Interviewer: Which surface of this Burkholderiaceae aspartate racemase does the binder cover?

Designer: Its C-terminal strand and neighbouring helices. These structures and binding outcomes are all predicted, not measured.

Interviewer: The target's sequence is: MRTDASFGKDRLGILGGMGSEATAYFLRLLAQRAGAQVDQDHVPFLLLSCPEIPDRSTAIENGDTIVPTMIHARLAQLARAGCGAVAIACNTAHYWCDEFAAALRIPFIDMISATARQTALSGAGSAIVLGTRSTIRYRLYDHALNDAGVHLIEPDDEIVELTSAAISLSKAGDLPGASAQLARSLAACGALHADAVILGCTELPMVVPAGIRGIHLIDSVSCLAEACVQWWRAQSMPDQEVETRLRLRFRMG

The 64-residue starting minibinder is: GIRIKTLRMRLRDNPRDLERLRNALRERLGLSDKTIERVMEIVEIQLIIFGGRIIVEIEKVEDN

Predicted structure:
Amino acid sequence: MRTDASFGKDRLGILGGMGSEATAYFLRLLAQRAGAQVDQDHVPFLLLSCPEIPDRSTAIENGDTIVPTMIHARLAQLARAGCGAVAIACNTAHYWCDEFAAALRIPFIDMISATARQTALSGAGSAIVLGTRSTIRYRLYDHALNDAGVHLIEPDDEIVELTSAAISLSKAGDLPGASAQLARSLAACGALHADAVILGCTELPMVVPAGIRGIHLIDSVSCLAEACVQWWRAQSMPDQEVETRLRLRFRMG
Amino acid sequence: GIRIKTLRMRLRDNPRDLERLRNALRERLGLSDKTIERVMEIVEIQLIIFGGRIIVEIEKVEDN
């Protein structure tokens, strides 16, 4: 027995609802990536689905402190429940991730860093990021991509606007319209000759047009799921193999 | 009673920092080589997740 009888003890803590369908997609990928033979092999988690959290892009643009405060409070709840790490299934929310990581006593699994790592491991030397206007304007991927050795190619205004429209249409439930706008954005990316295109918004993977060929897509939701599985596998030490009980905590340095 | 030993280190993803951690785990926490290797695997994954720089805190809990 490693620790207390807390409800969320040693589980992955997930903050979702930003959006709800994107959260369901993340959970499916988490299960798929586990490589489980039986139910007990899956990543145990505690999910807080919080669709009531206001729009993240709007909060960033307005300098709003309510949204990051709400997010922090929910991450703190997961930590107090005994979760061993937390993840947020939303790219734009990572605008505040340094603050979250600094305030938490348990690891914050960073989707942006996980995505940059997978992009580099795929052999890509350059990438374009598709995301919300806020993700692009506030350069959420720059540091992580540079650290991974991947050159960030700037999307032009057309790509940003087409991607923004795809995201808005996806959130509004117009999936064919969203897919059409994303198809146009991906076509415009072709002229920029990037090795990979990063789907840097959780709303984008579900609207990728069928039959897309010749584009190396990196799905940030898939990257987060892989990082969470890898975190869980690393935590699953049999009591017999550990000389004594260890508790490991990580934060950004 | 319960005894708690704590190790806190700032690490970059480079061989020198990783060796520093291995030595501290062995010398300050008294961990076996098998346990150290498992902890190093976790740390290396976390360095990747956090973009090559972390602060790690490790608590060793011993029952008397």

How do they meet?

Designer: The binder's second strand pairs with the target's strand, while its second helix lies against target Leu248, Phe250 and Ala227.

Interviewer: Replacements are always in the binder. What do p.Leu31Val and p.Lys60Arg do?

Designer: They are predicted to be harmless, leaving the starting design as the current lead. The pose shifts, and Arg60 lacks lysine's contact with target Thr244, but both positions still touch target Leu246.

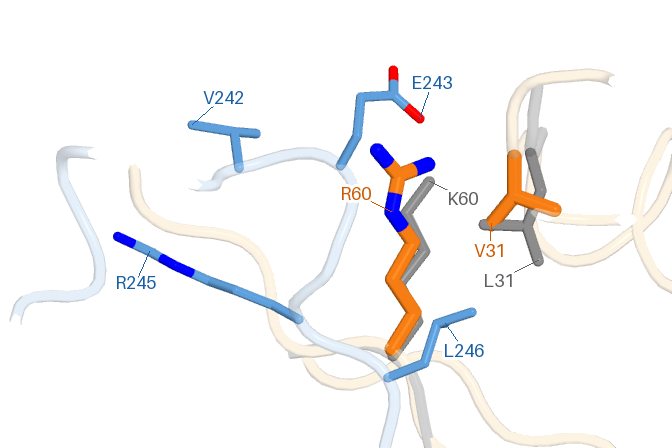
Replacements p.Leu31Val and p.Lys60Arg near target Arg245 and Leu246, with old side chains gray, new ones orange and target residues blue. In every panel, a dashed line is a polar contact in that particular model; a bond that most other predictions lack is treated as absent in the text.

Interviewer: And p.Val61Glu, in the second strand?

Designer: Computed binding goes up, so it is carried forward. The pose shifts, but glutamate keeps valine's packing and backbone hydrogen bond with target Arg245. Opposite charges may help, though no new salt bridge appears.

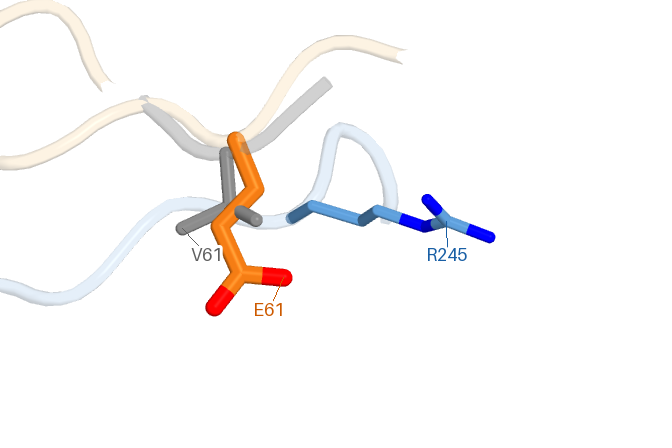
Replacement p.Val61Glu beside target Arg245.

Interviewer: What about p.Asp13Ala with p.Phe50Arg?

Designer: A large predicted gain, and both join the current lead. Loop position 13 gives up a salt bridge with target Arg117 and just grazes Asp147 and Ala148. Position 50 moves from target Arg251 and Met252 to Phe250, while binder Ile45 gains target Ala227 and Trp231. The helix may sit better, but neither replacement earns separate credit.

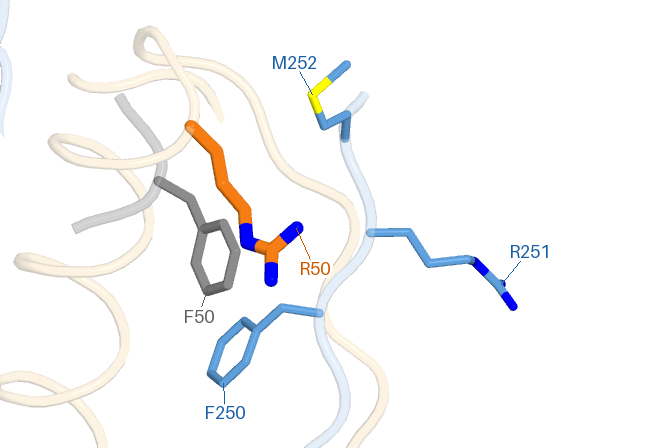
Replacement p.Phe50Arg near target Phe250, Arg251 and Met252.

Interviewer: How do p.Ile54Leu and p.Lys60Val fare?

Designer: Predicted affinity is far lower, with no reliable pose. These strand positions previously rest on target Phe250 and Leu246, respectively. Valine may be too short at 60, where lysine and arginine both reach, but the pairing leaves that uncertain.

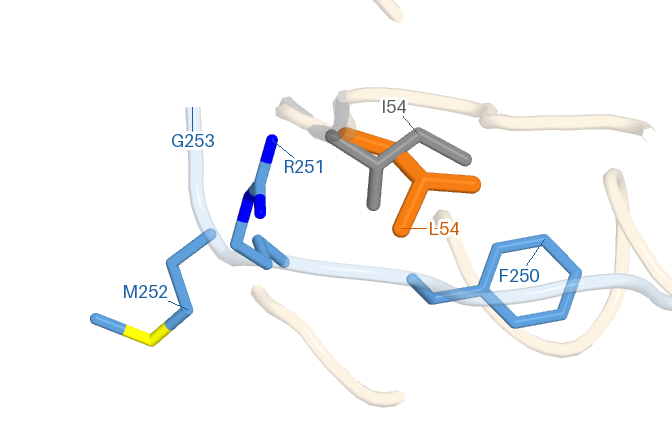
Replacement p.Ile54Leu near target Phe250 and Met252.

Interviewer: Next round, p.Leu31Phe and p.Val43Phe?

Designer: They are far inferior by the score, and the binder cannot be placed confidently. In the current lead, Leu31 meets target Leu246 and Val43 meets target Phe250. Either new ring could crowd that packing.

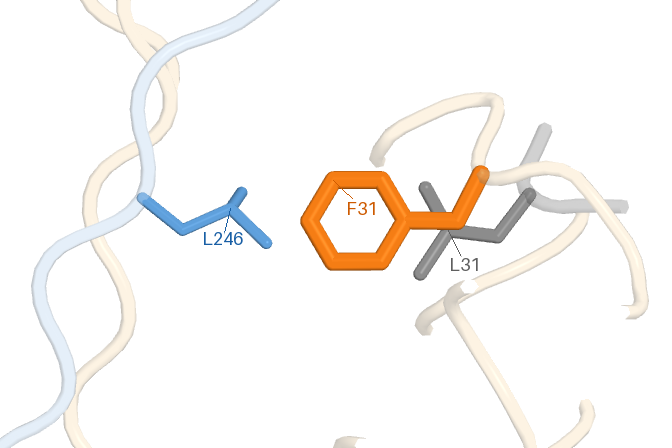
Replacement p.Leu31Phe beside target Leu246.

Interviewer: Suppose p.Gln46Glu accompanies p.Ile54Leu?

Designer: The pair is predicted to be helpful, and both are kept. Each position retains target Phe250. Glu46, in the second helix, also reaches target Ala5 and hydrogen-bonds to Ser6, backbone included, which suits a carboxylate. Binder Arg38 gains a hydrogen bond to target Ala234, though binder Arg53 loses its own to Gly253. Leucine's presence here points suspicion at Val60 in the earlier pairing.

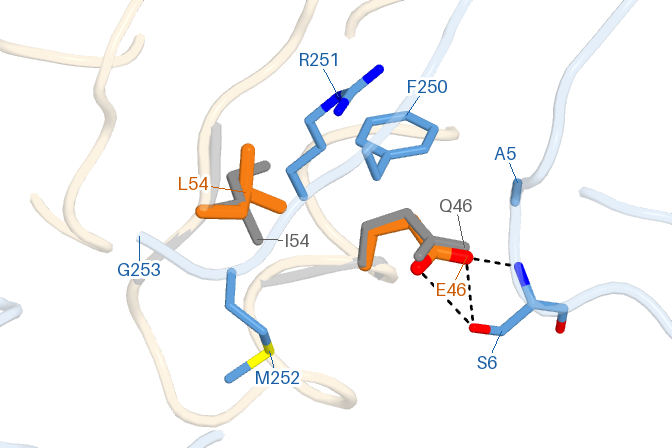
Replacements p.Gln46Glu and p.Ile54Leu near target Ala5, Ser6 and Phe250.

Interviewer: What follows from p.Leu31Ser with p.Ile55Trp?

Designer: A large predicted loss, without a dependable pose. Serine might weaken the hydrophobic contact with target Leu246. Tryptophan might be too bulky where Ile55 pairs with the backbone of target Arg251 and touches Gly253.

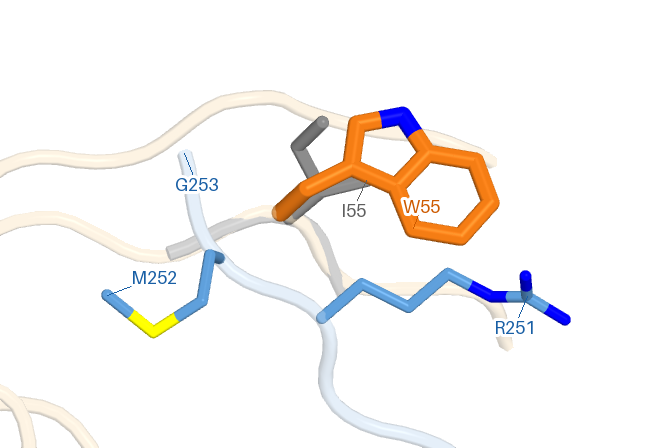
Replacement p.Ile55Trp near target Arg251 and Gly253.

Interviewer: And p.Arg10Gln with p.Arg53Lys, one in each strand?

Designer: Computed binding goes down sharply. Position 10 loses its hydrogen bond to the backbone of target Gly253. Lys53 touches that glycine but lacks arginine's salt bridge to target Asp147, so positive charge alone seems insufficient for that bridge.

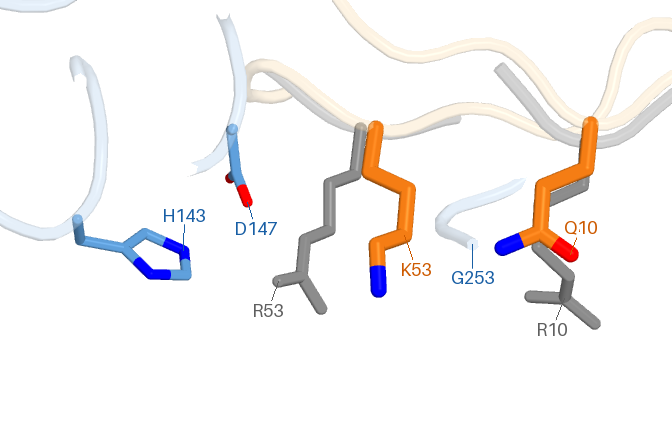
Replacements p.Arg10Gln and p.Arg53Lys near target Asp147 and Gly253.

Interviewer: What happens with p.Glu57Thr and p.Asp63Glu?

Designer: They are predicted to be very harmful, and no trustworthy pose emerges. Glu57 ordinarily pairs with the backbone of target Arg249, and Asp63 forms a salt bridge with target Arg245. Lost charge at 57 or altered reach at 63 could matter.

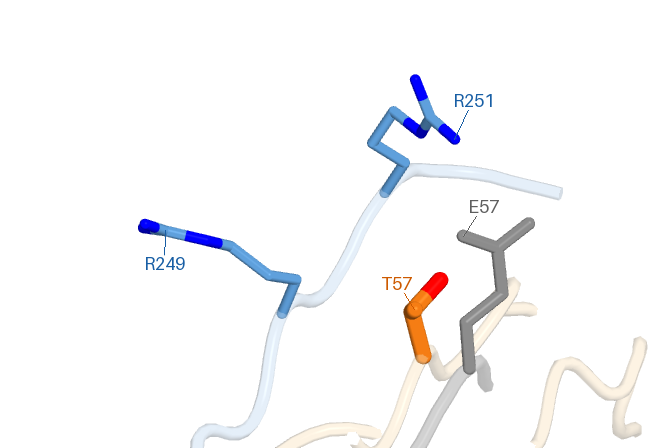
Replacement p.Glu57Thr near target Arg249 and Arg251.

Interviewer: How about p.Ile48Met alone, in the second helix?

Designer: Predicted affinity is much lower. Isoleucine nestles among target Ser113, Ala114, Arg117 and Ala227, whereas methionine loses Ser113 and Ala114. Both are hydrophobic, so the branched shape probably matters.

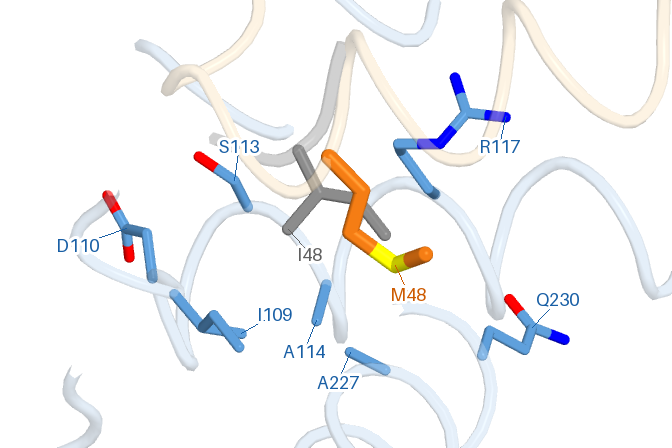
Replacement p.Ile48Met among target Ser113, Ala114, Arg117 and Ala227.

Interviewer: In the same helix, p.Glu44Tyr with p.Glu46His?

Designer: That round is far inferior by the score. The pose shifts, and Tyr44 trades a salt bridge with target Arg117 for contacts with Leu121, Glu226 and Gln230. His46 keeps target Phe250 but loses the Ser6 hydrogen bonds. The new contacts apparently cannot compensate.

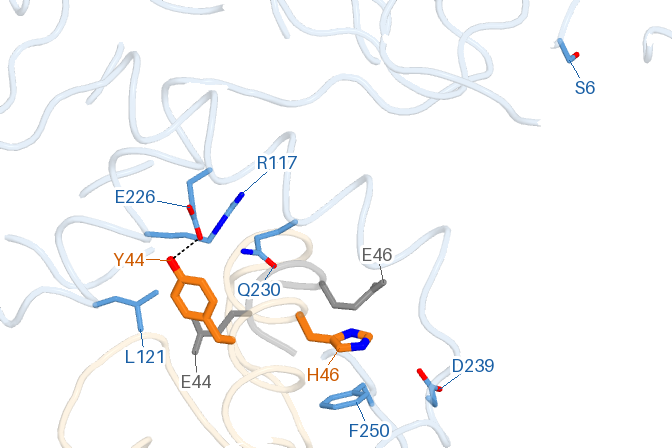
Replacements p.Glu44Tyr and p.Glu46His near target Ser6, Arg117, Glu226 and Phe250.

Interviewer: And p.Glu46Leu with p.Arg50Gln?

Designer: Computed binding goes down steeply, leaving the pose uncertain. Leucine's side chain cannot hydrogen-bond to target Ser6, and glutamine may fit less well than arginine against target Phe250. Their shares cannot be separated.

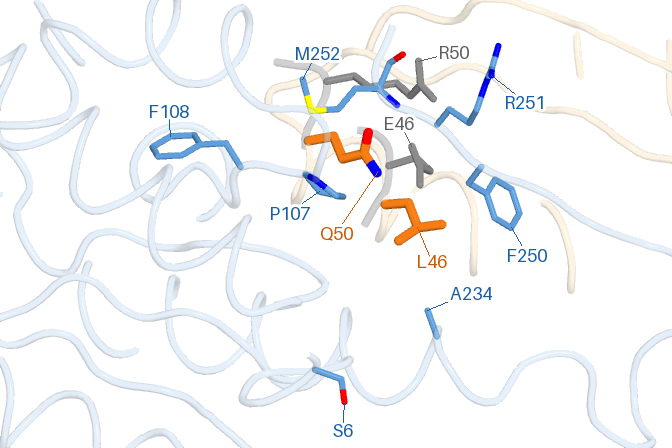
Replacements p.Glu46Leu and p.Arg50Gln near target Ser6 and Phe250.

Interviewer: What does p.Thr35Phe do by itself?

Designer: It brings a large predicted loss, with no convincing placement. This helix threonine sits against target Val242, where there may be no room for a ring.

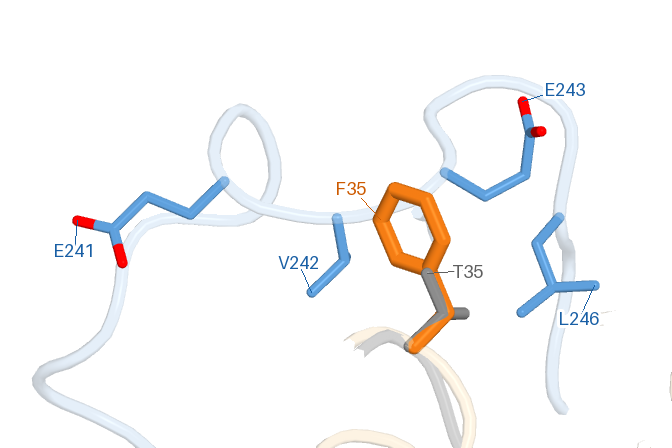
Replacement p.Thr35Phe near target Glu241 and Val242.

Interviewer: Consider p.Glu46Asn with p.Glu57Asp.

Designer: Predicted affinity is lower. Asp57 preserves the backbone bond to target Arg249, while Asn46 keeps Phe250 but no longer reaches target Ala5 or Ser6. That makes the shorter, neutral side chain at 46 the likelier cause, though unproven.

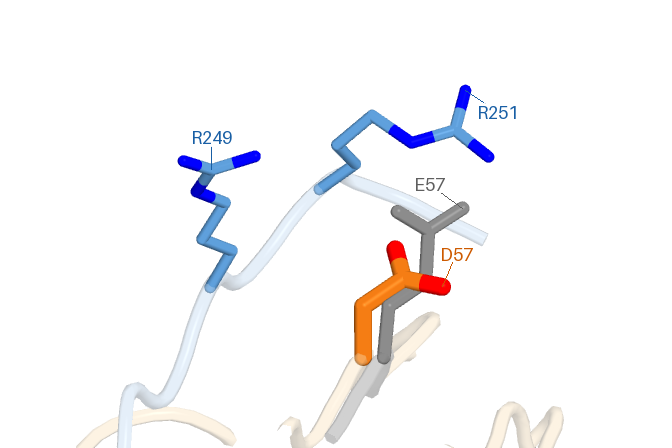
Replacement p.Glu57Asp near target Arg249 and Arg251.

Interviewer: What about p.Ile58Val and p.Glu61Trp, along the second strand?

Designer: Computed binding is about level, so the current lead stays. Val58 holds target Leu246 but loses Leu248. Trp61 keeps the backbone bond to target Arg245 and spreads onto Leu246 and Arg247. The effects may cancel, or both may be small.

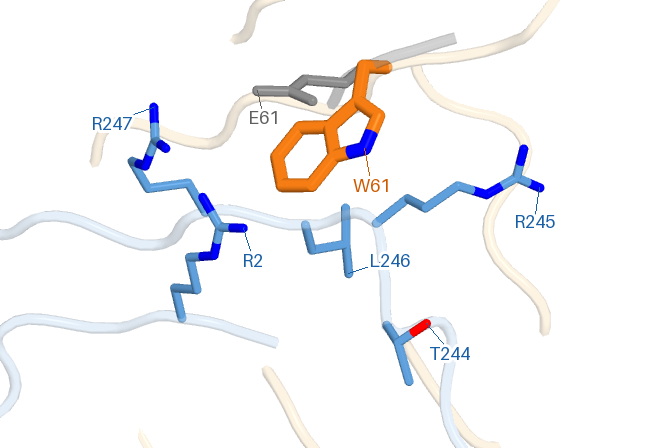
Replacement p.Glu61Trp near target Arg245, Leu246 and Arg247.

Interviewer: And p.Arg12His with p.Ile48Glu?

Designer: They are predicted to be severely harmful. Neither new residue holds a stable contact: the first strand's salt bridge from Arg12 to target Asp147 disappears, as does Ile48's packing. A charge probably suits that largely nonpolar site poorly, although His12 may contribute.

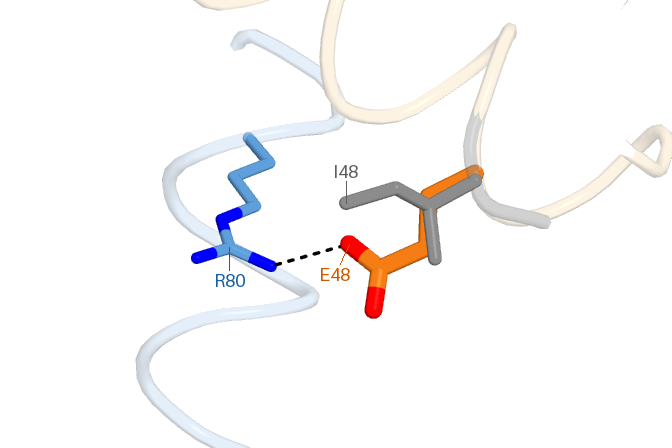
Replacement p.Ile48Glu, with target Arg80 drawn.

Interviewer: Which design comes out best overall?

Designer: The one carrying p.Asp13Ala, p.Gln46Glu, p.Phe50Arg, p.Ile54Leu and p.Val61Glu, far superior to the start by the score and with a confidently predicted interface: GIRIKTLRMRLRANPRDLERLRNALRERLGLSDKTIERVMEIVEIELIIRGGRLIVEIEKEEDN

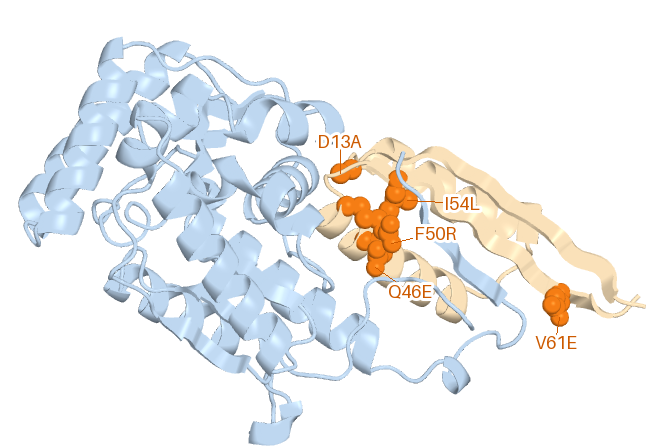
The whole final complex, target pale blue and binder pale orange, with side chains that differ from the start as orange spheres.

Interviewer: What does this target want from a binder?

Designer: The predictions favor a strand pairing through binder positions 55, 57, 59 and 61 with the target's arginine-rich strand, with acidic residues at 61 and 63 near Arg245, although 61 seems adaptable. They favor aliphatic side chains at binder 42, 43, 54, 56 and 58 over target Leu246, Leu248 and Phe250, and branched Ile48 against the target helices.

Around that core, the favored design has Glu46 reaching target Ser6, Glu44 facing target Arg117, and Arg12 and Arg53 meeting target Asp147, along with the Ala13 and Arg50 pair.

The clearest things to avoid are phenylalanine at 35 and methionine at 48. With less certainty, because the replacements come in pairs, the predictions also discourage large rings at 31, 43 and 55, charge at 48, valine at 60, and giving up those polar contacts.